# Fitting an antibody to a helix and strand edge of a BolA protein

This site on a BolA family protein from Neorickettsia poses a mixed chemical problem. Small hydrophobic patches lie among acidic and basic side chains on a helical surface, beside a strand with exposed backbone. An antibody Fv must cover the greasy parts while giving partners to the polar groups it shields from water.

Target sequence: MPVEEKEITRLLLDAFPDVDPETDMHLVDTVGDKDHYLLKIRSTSFAGKSAVERHRLVVSALGEILKGRLHSISIETKVKS

Starting Fv: VH: QVQLQESGPGLVKPSETLSLTCTVSGFSISMATWHWVRQAPGKGLEWLGVIIYTGSADYNTPFTSRLTISVDTSKNQFSLKLSSVTAADTAVYYCARGIGFYLDHWGQGTLVTVSS VL: EIVLTQSPDFQSVTPKEKVTITCRASQSVSKNLHWYQQKPDQSPKLLIKHVSTLASGIPSRFSGSGSGTDFTLTINSLEAEDAATYYCQQEYGAQDTFGQGTKLEIK

Predicted structure:
Amino acid sequence: MPVEEKEITRLLLDAFPDVDPETDMHLVDTVGDKDHYLLKIRSTSFAGKSAVERHRLVVSALGEILKGRLHSISIETKVKS
Amino acid sequence: QVQLQESGPGLVKPSETLSLTCTVSGFSISMATWHWVRQAPGKGLEWLGVIIYTGSADYNTPFTSRLTISVDTSKNQFSLKLSSVTAADTAVYYCARGIGFYLDHWGQGTLVTVSS
Amino acid sequence: EIVLTQSPDFQSVTPKEKVTITCRASQSVSKNLHWYQQKPDQSPKLLIKHVSTLASGIPSRFSGSGSGTDFTLTINSLEAEDAATYYCQQEYGAQDTFGQGTKLEIK
Repeated sequence: MPVEEKEITRLLLDAFPDVDPETDMHLVDTVGDKDHYLLKIRSTSFAGKSAVERHRLVVSALGEILKGRLHSISIETKVKS
Repeated sequence: QVQLQESGPGLVKPSETLSLTCTVSGFSISMATWHWVRQAPGKGLEWLGVIIYTGSADYNTPFTSRLTISVDTSKNQFSLKLSSVTAADTAVYYCARGIGFYLDHWGQGTLVTVSS
Repeated sequence: EIVLTQSPDFQSVTPKEKVTITCRASQSVSKNLHWYQQKPDQSPKLLIKHVSTLASGIPSRFSGSGSGTDFTLTINSLEAEDAATYYCQQEYGAQDTFGQGTKLEIK
């Protein structure tokens, strides 16, 4: 099912309020179908966490849209200093 | 709709390497965390480790010298190798999907017996 | 290494009664605690996530409470199908751990 970019962005900003959507996040609809995305995100919330732990935080923030609405999203996380 | 299926040999000799694969269908391996959990006969659940699609993995401390978890994104699979096995490694091995912090879907489990 | 200790290890219970299972963590895990149900010869199933949120399809007779180190799973009116082993799981630390399990039998 299609998921709009702003819905994804809202969920992420709610979970990671330090994130500036222009400089700390890159969200691309890779096919143009609102169903396949690439996300790069950095946050102070990721400090001291392994790559796996950071990925878990992002997946948790997206929650329900991963369980049947969104076909795929590739996630890259970085620590924001 | 999502399905996880463990596969691999059910019998492994002591000192050899236990090798299992979990095949994921109906869900992209990039969108979750992927876990191995085992259960010795009559015992509780023991978390072994987790991997994400990039190949980054975290392991339960007692297993760090013997356990490798790997992922093959082109096949939508992830795998476990446990070296130098003994009878204590006899267990049902489960693969599971993590949506963030909890394991919301589990495979059927596969019994691996370590015996001569 | 966060140890989860469940109580009791085993309980034989009459149908329709209230059942309480506890999980105590060796250090605070905040609300990062989940409950699983495992029926005989089956895979575990997610029951409750984040202390108190029921997983999809789980009956409302199940509830959870607690925070920090002390957590409780409650079954308000036990049914025969609830005979199972129950596990708590924490993911607050870098490594997940499970409690040792609590087995419920029906009298």

Numbering runs sequentially along each chain, not by an antibody scheme. All structures here are computed, so every effect on binding is a prediction, not a measurement. Each variant is made from the best design so far and compared with it.

## The heavy-chain loops along helix and strand

What does heavy-chain S30->H + I52->S do in CDR-H1 and CDR-H2?

Result: Predicted binding is reduced. Heavy-chain S30 only grazes the target, whereas heavy-chain I52 rests against target A51, V52 and H55. Serine probably covers that patch poorly, but the variant cannot be placed reliably, so its contacts are unknown.

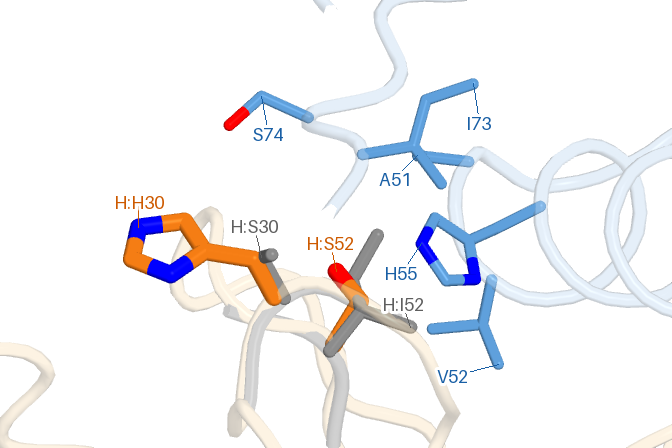
Heavy-chain S30->H + I52->S, overlaid on the earlier pose near target V52, H55 and S74, with old side chains gray, new ones orange and target residues blue. Throughout, dashed lines are the polar contacts of just the one model drawn; some don't hold up in repeat predictions, and the text doesn't count them.

How does heavy-chain S30->I + F101->Y fare, in CDR-H1 and CDR-H3?

Result: This variant is predicted to bind better, and both mutations carry forward. Heavy-chain I30 now lies against target S74. Heavy-chain Y101 keeps the phenylalanine's contact with target S60, with less contact at R56 and L57, and heavy-chain Y102 gains a hydrogen bond to target K67. Isoleucine may cover the strand better than serine, though neither mutation is tested alone.

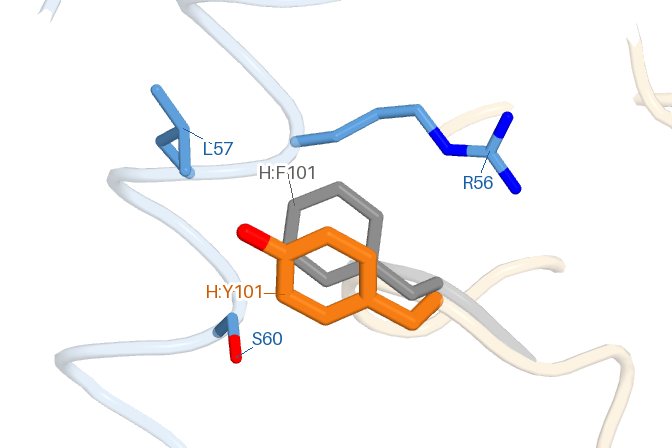
Heavy-chain F101->Y beside target R56, L57 and S60.

## Around the start of the helix

What happens with heavy-chain I30->F + V50->M and light-chain G93->Y?

Result: The variant comes out far behind in the prediction. Beforehand, heavy-chain I30 meets target S74, heavy-chain V50 in CDR-H2 meets target V52, and light-chain G93 in CDR-L3 skims target E53. Every replacement is larger, so crowding is plausible, but there is no dependable model of the new complex.

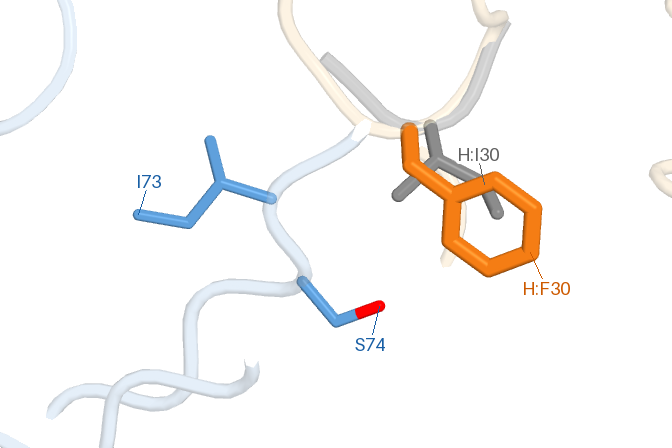
Heavy-chain I30->F beside target I73 and S74.

What about heavy-chain V50->M + light-chain A94->H?

Result: This pair is expected to hurt greatly, and again the binding position is uncertain. It replaces small side chains that fit against target V52 and E53. The methionine shared with the previous variant is a suspect, although its companions could be harmful too.

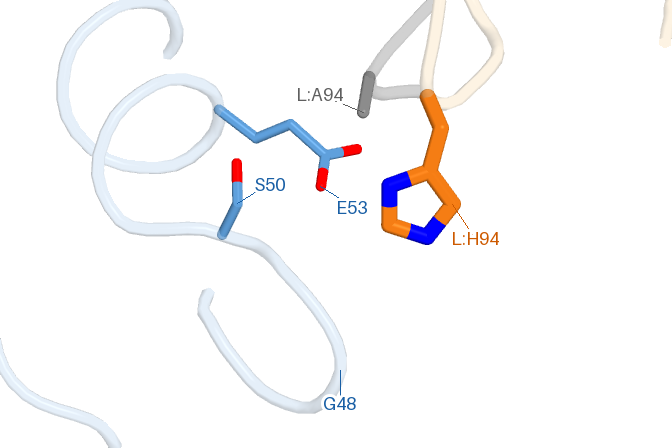
Light-chain A94->H, overlaid on the earlier pose near target G48, S50 and E53.

How does heavy-chain T33->S + Y53->H + S56->D compare, in CDR-H1 and CDR-H2?

Result: Predicted binding is greatly improved, and all three mutations are kept. Heavy-chain S33 touches target R56, as threonine did. Heavy-chain D56 settles against target A51, which heavy-chain I52 releases. Heavy-chain H53 loses the tyrosine's contact with target H55 and its hydrogen bond to the I75 backbone. These shifts do not explain so large a gain.

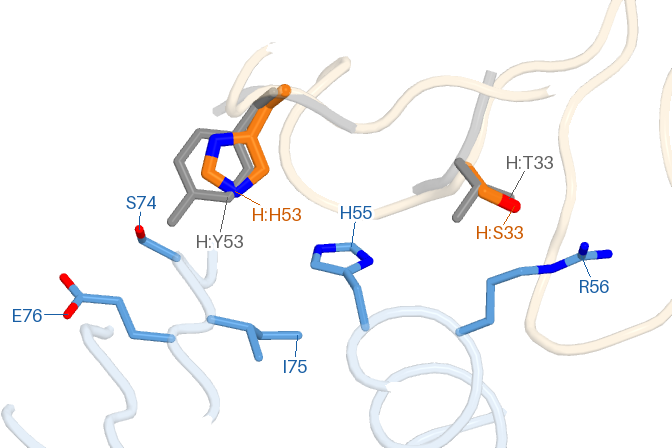
Heavy-chain Y53->H + T33->S near target H55, R56, S74 and I75.

## The middle of the helix and its charges

What follows from heavy-chain H35->W + I99->N, in CDR-H1 and CDR-H3?

Result: The pair is predicted to be very damaging. Heavy-chain W35 reaches target R56 more fully than histidine did, but heavy-chain N99 gives up the isoleucine's contact with target K67. The hydrogen bond from heavy-chain Y102 to that lysine also disappears. Asparagine may suit the lysine's hydrocarbon stem poorly, and tryptophan may displace its neighbors.

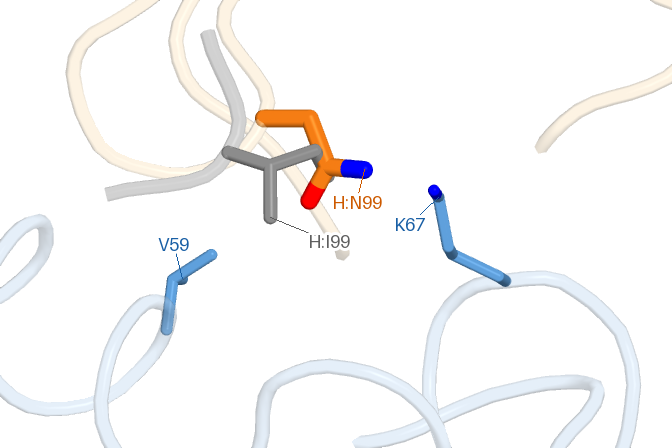
Heavy-chain I99->N near target V59 and K67.

What is the effect of heavy-chain I52->D with light-chain K49->H + D96->Y?

Result: Predicted binding is sharply reduced, with no trustworthy placement of the Fv. Previously, heavy-chain I52 covers target V52 and H55, light-chain K49 in the framework forms a salt bridge with target E64, and light-chain D96 in CDR-L3 forms one with target R56. Removing those charge pairs while putting an acid against a hydrophobic patch is probably costly.

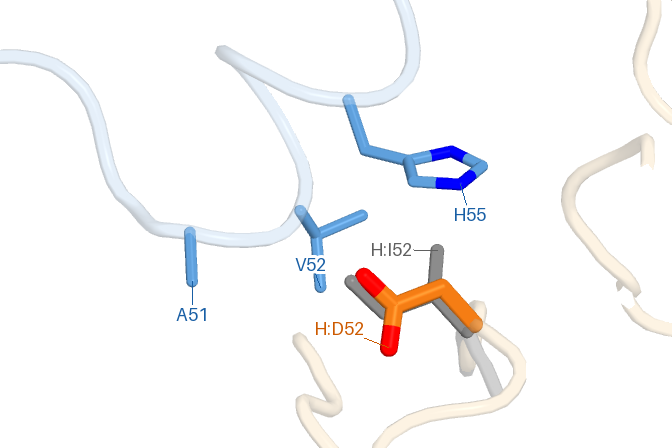
Heavy-chain I52->D, overlaid on the earlier pose near target A51, V52 and H55.

Where does heavy-chain S33->E + A57->I + Y101->E land, with a mutation in each heavy-chain CDR?

Result: It comes out ahead in the prediction and becomes the best design so far. Heavy-chain E33 keeps the contact with target R56 and adds a hydrogen bond to H55. Heavy-chain E101 trades the tyrosine's contact with target L57 for hydrogen bonds to S60 and, through its own backbone, R56. Heavy-chain I57 only brushes target V52, as alanine did. The new polar bonds may outweigh a lost salt bridge between heavy-chain D104 and target K67.

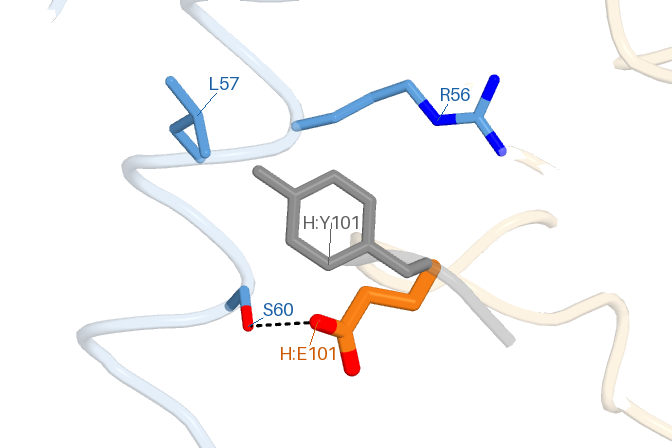
Heavy-chain Y101->E beside target R56, L57 and S60.

## The strand edge and the adjoining helix

What does heavy-chain I30->S + M31->I + G100->L do in CDR-H1 and CDR-H3?

Result: The variant is predicted to bind much worse. Heavy-chain S30 exchanges contact with target S74 for a hydrogen bond to S72, and heavy-chain I31 meets target L66 and S72 but loses the methionine's reach to H71 and I73. Heavy-chain L100 touches target V59, G63 and K67, yet lacks the glycine's backbone hydrogen bond to R56. Flexible methionine and tiny glycine may allow a fit that branched side chains disturb.

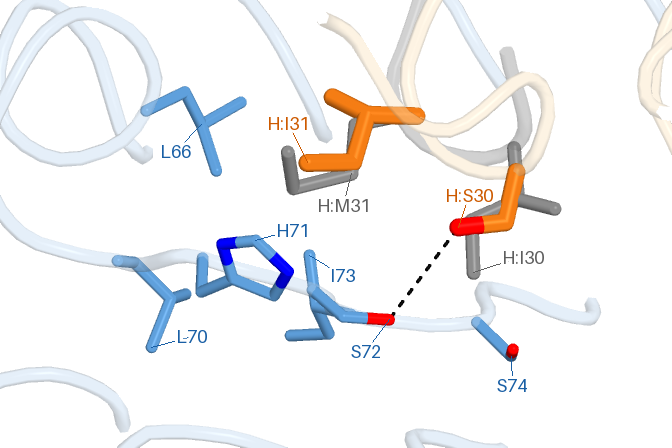
Heavy-chain M31->I + I30->S near target L66, H71, S72, I73 and S74.

How does heavy-chain E33->A + H53->Y + Y102->D fare?

Result: These mutations are expected to hurt substantially. Heavy-chain A33 cannot make the glutamate's hydrogen bond to target H55, and heavy-chain D102 loses the tyrosine's bond to target K67. Despite its complementary charge, aspartate may be too short. Heavy-chain Y53 retains the bond to the target I75 backbone and adds contact with H55, so the other mutations seem likelier causes.

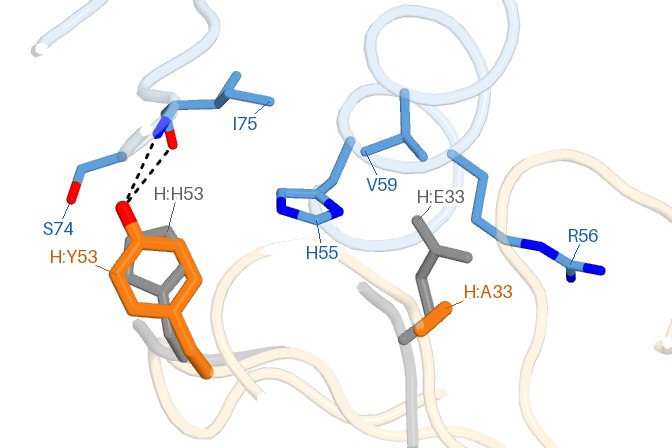
Heavy-chain H53->Y + E33->A near target H55, R56 and I75.

What happens with heavy-chain D58->H + light-chain G93->K, in CDR-H2 and CDR-L3?

Result: Predicted binding is greatly reduced. Heavy-chain H58 preserves the aspartate's contacts with target S50 and V52 while removing a negative charge near E53. Light-chain K93, like glycine, hardly reaches that target glutamate. The local contacts do not explain the drop, though farther away heavy-chain E101 loses its hydrogen bonds to target R56 and S60.

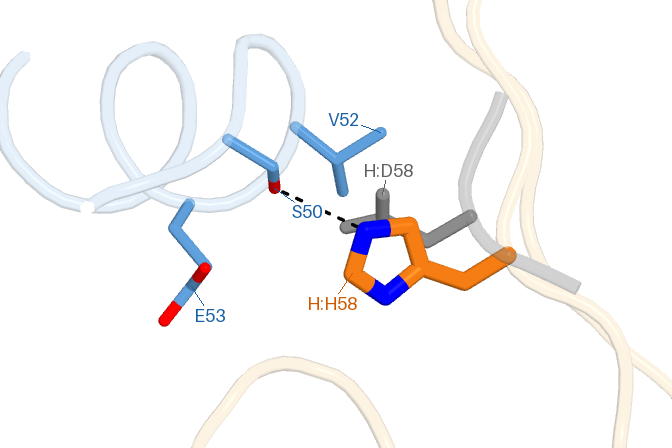
Heavy-chain D58->H beside target S50, V52 and E53.

## The helix face from H55 to S60

What follows from heavy-chain S28->N + E33->A + E101->L, in CDR-H1 and CDR-H3?

Result: The variant falls far behind in the prediction. Heavy-chain N28 stays at the margin near target H71, and heavy-chain A33 loses hold of target H55. Heavy-chain L101 lies against target R56, L57 and S60, but its side chain cannot hydrogen-bond to the serine. Extra hydrophobic contact apparently fails to replace the polar bonds, including those lost by heavy-chain H53 and Y102.

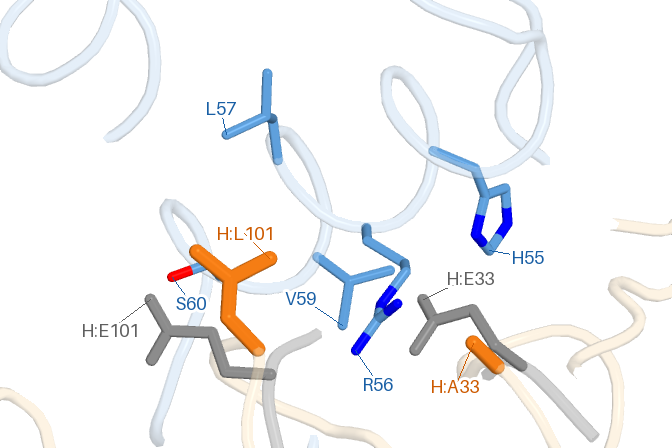
Heavy-chain E101->L + E33->A near target H55, R56, L57 and S60.

What about heavy-chain E33->S + E101->Y, which restores earlier residues?

Result: The reversal is predicted to be highly damaging. Heavy-chain S33 merely grazes target R56, and heavy-chain Y101 touches target L57 and S60, with the hydrogen bonds to H55 and S60 gone. Because heavy-chain I57 remains, this supports the glutamates as a pair without separating them. Their acidity plausibly suits the surroundings of target R56.

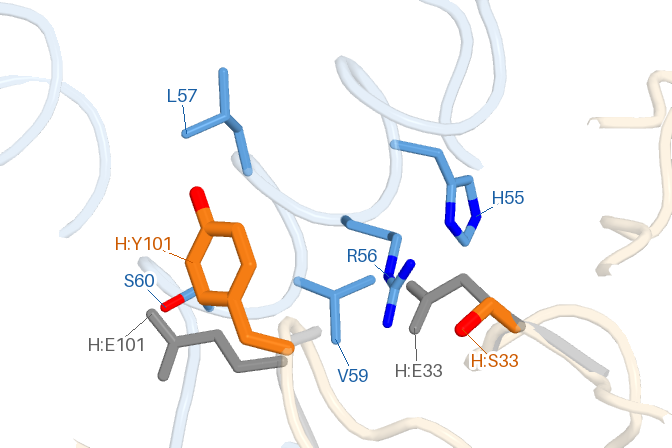
Heavy-chain E101->Y + E33->S near target H55, R56, L57 and S60.

## From target L66 to the strand

What is the effect of heavy-chain F27->Y + M31->L + D58->S, in CDR-H1 and CDR-H2?

Result: Much weaker binding is predicted. Heavy-chain Y27 gains a hydrogen bond to the target L66 backbone, and heavy-chain L31 keeps the methionine's partners. However, heavy-chain S58 loses the bond to target S50 and most contact with V52, while heavy-chain H53 releases target I75. Serine may be too short to stand in for aspartate, though that mutation is not isolated.

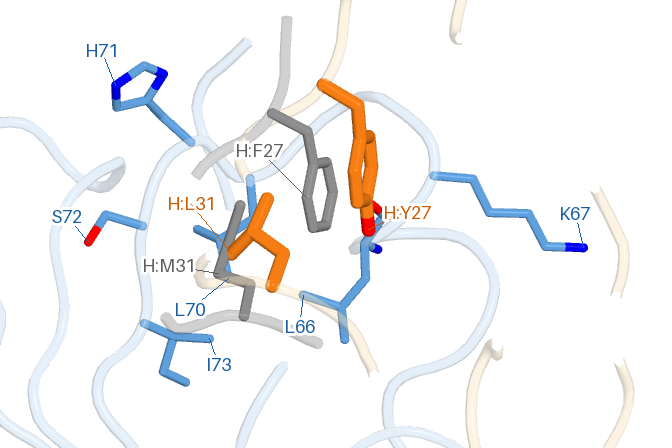
Heavy-chain M31->L + F27->Y near target L66, K67, H71, S72 and I73.

How does heavy-chain A32->Y + Y102->V compare, in CDR-H1 and CDR-H3?

Result: It is predicted to bind worse. Heavy-chain Y32 reaches target V59 and L66, beyond alanine's range, and bonds to the L66 backbone. Heavy-chain V102 has no hydroxyl for target K67, and heavy-chain I30, M31 and I99 each lose contact with part of the site. Those losses may outweigh what the new ring adds.

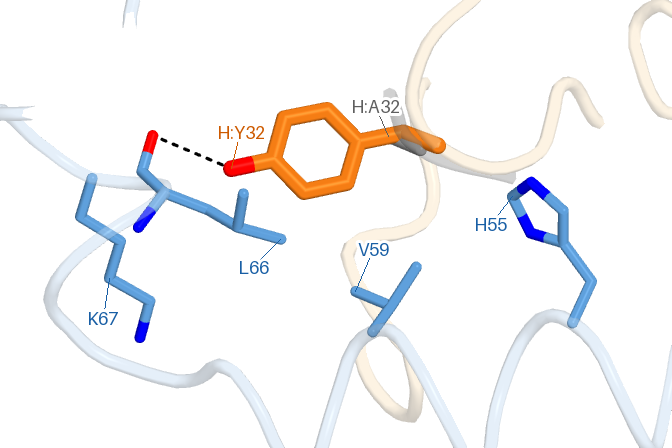
Heavy-chain A32->Y near target H55, V59, L66 and K67.

What does heavy-chain H53->Y + light-chain E91->S do in CDR-H2 and CDR-L3?

Result: The pair is expected to help, and both mutations are kept. Heavy-chain Y53 maintains the hydrogen bond to the target I75 backbone and adds contact with S74. Light-chain S91, like the glutamate, only skims target R56, while heavy-chain E101 loosens its contacts with target R56 and S60. Better strand coverage may contribute, but an earlier improved variant removed this tyrosine, so its value may depend on context.

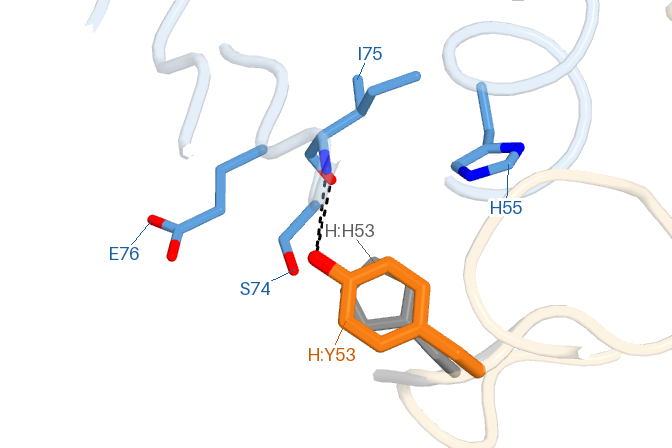
Heavy-chain H53->Y near target H55, S74, I75 and E76.

## The whole interface

That variant is the best overall and is predicted to bind far better than the start. It carries heavy-chain S30->I + T33->E + S56->D + A57->I + F101->E and light-chain E91->S.

Final Fv: VH: QVQLQESGPGLVKPSETLSLTCTVSGFSIIMAEWHWVRQAPGKGLEWLGVIIYTGDIDYNTPFTSRLTISVDTSKNQFSLKLSSVTAADTAVYYCARGIGEYLDHWGQGTLVTVSS VL: EIVLTQSPDFQSVTPKEKVTITCRASQSVSKNLHWYQQKPDQSPKLLIKHVSTLASGIPSRFSGSGSGTDFTLTINSLEAEDAATYYCQQSYGAQDTFGQGTKLEIK

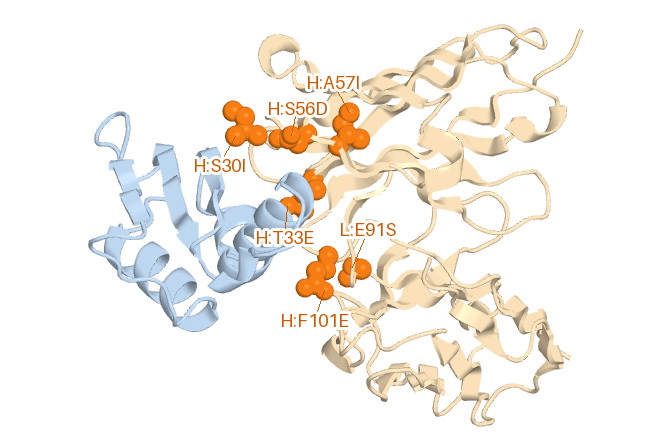
The final complex, with the target pale blue, the binder pale orange and side chains that differ from the start shown as orange spheres.

The predictions favor moderately sized hydrophobic side chains at heavy-chain I30 and M31 along the target strand, V50 and I52 over target V52, and I99 against target K67. Around target H55 and R56, they favor acids at heavy-chain E33 and light-chain D96, with heavy-chain G100 supplying a backbone hydrogen bond. Heavy-chain E101 is favored together with E33, although its own contacts vary.

At the rim, the models favor polar groups with enough reach: heavy-chain Y53 for the target I75 backbone, heavy-chain D58 for target S50, heavy-chain Y102 and D104 for target K67, and light-chain K49 for target E64.

Since the mutations come in groups, advice on any single position is an inference. Overall, the predictions disfavor added bulk at heavy-chain 50 and light-chain 93 and 94, small polar residues at heavy-chain 52, and trading the hydrogen bonds to target H55, R56 and K67 for more hydrophobic contact.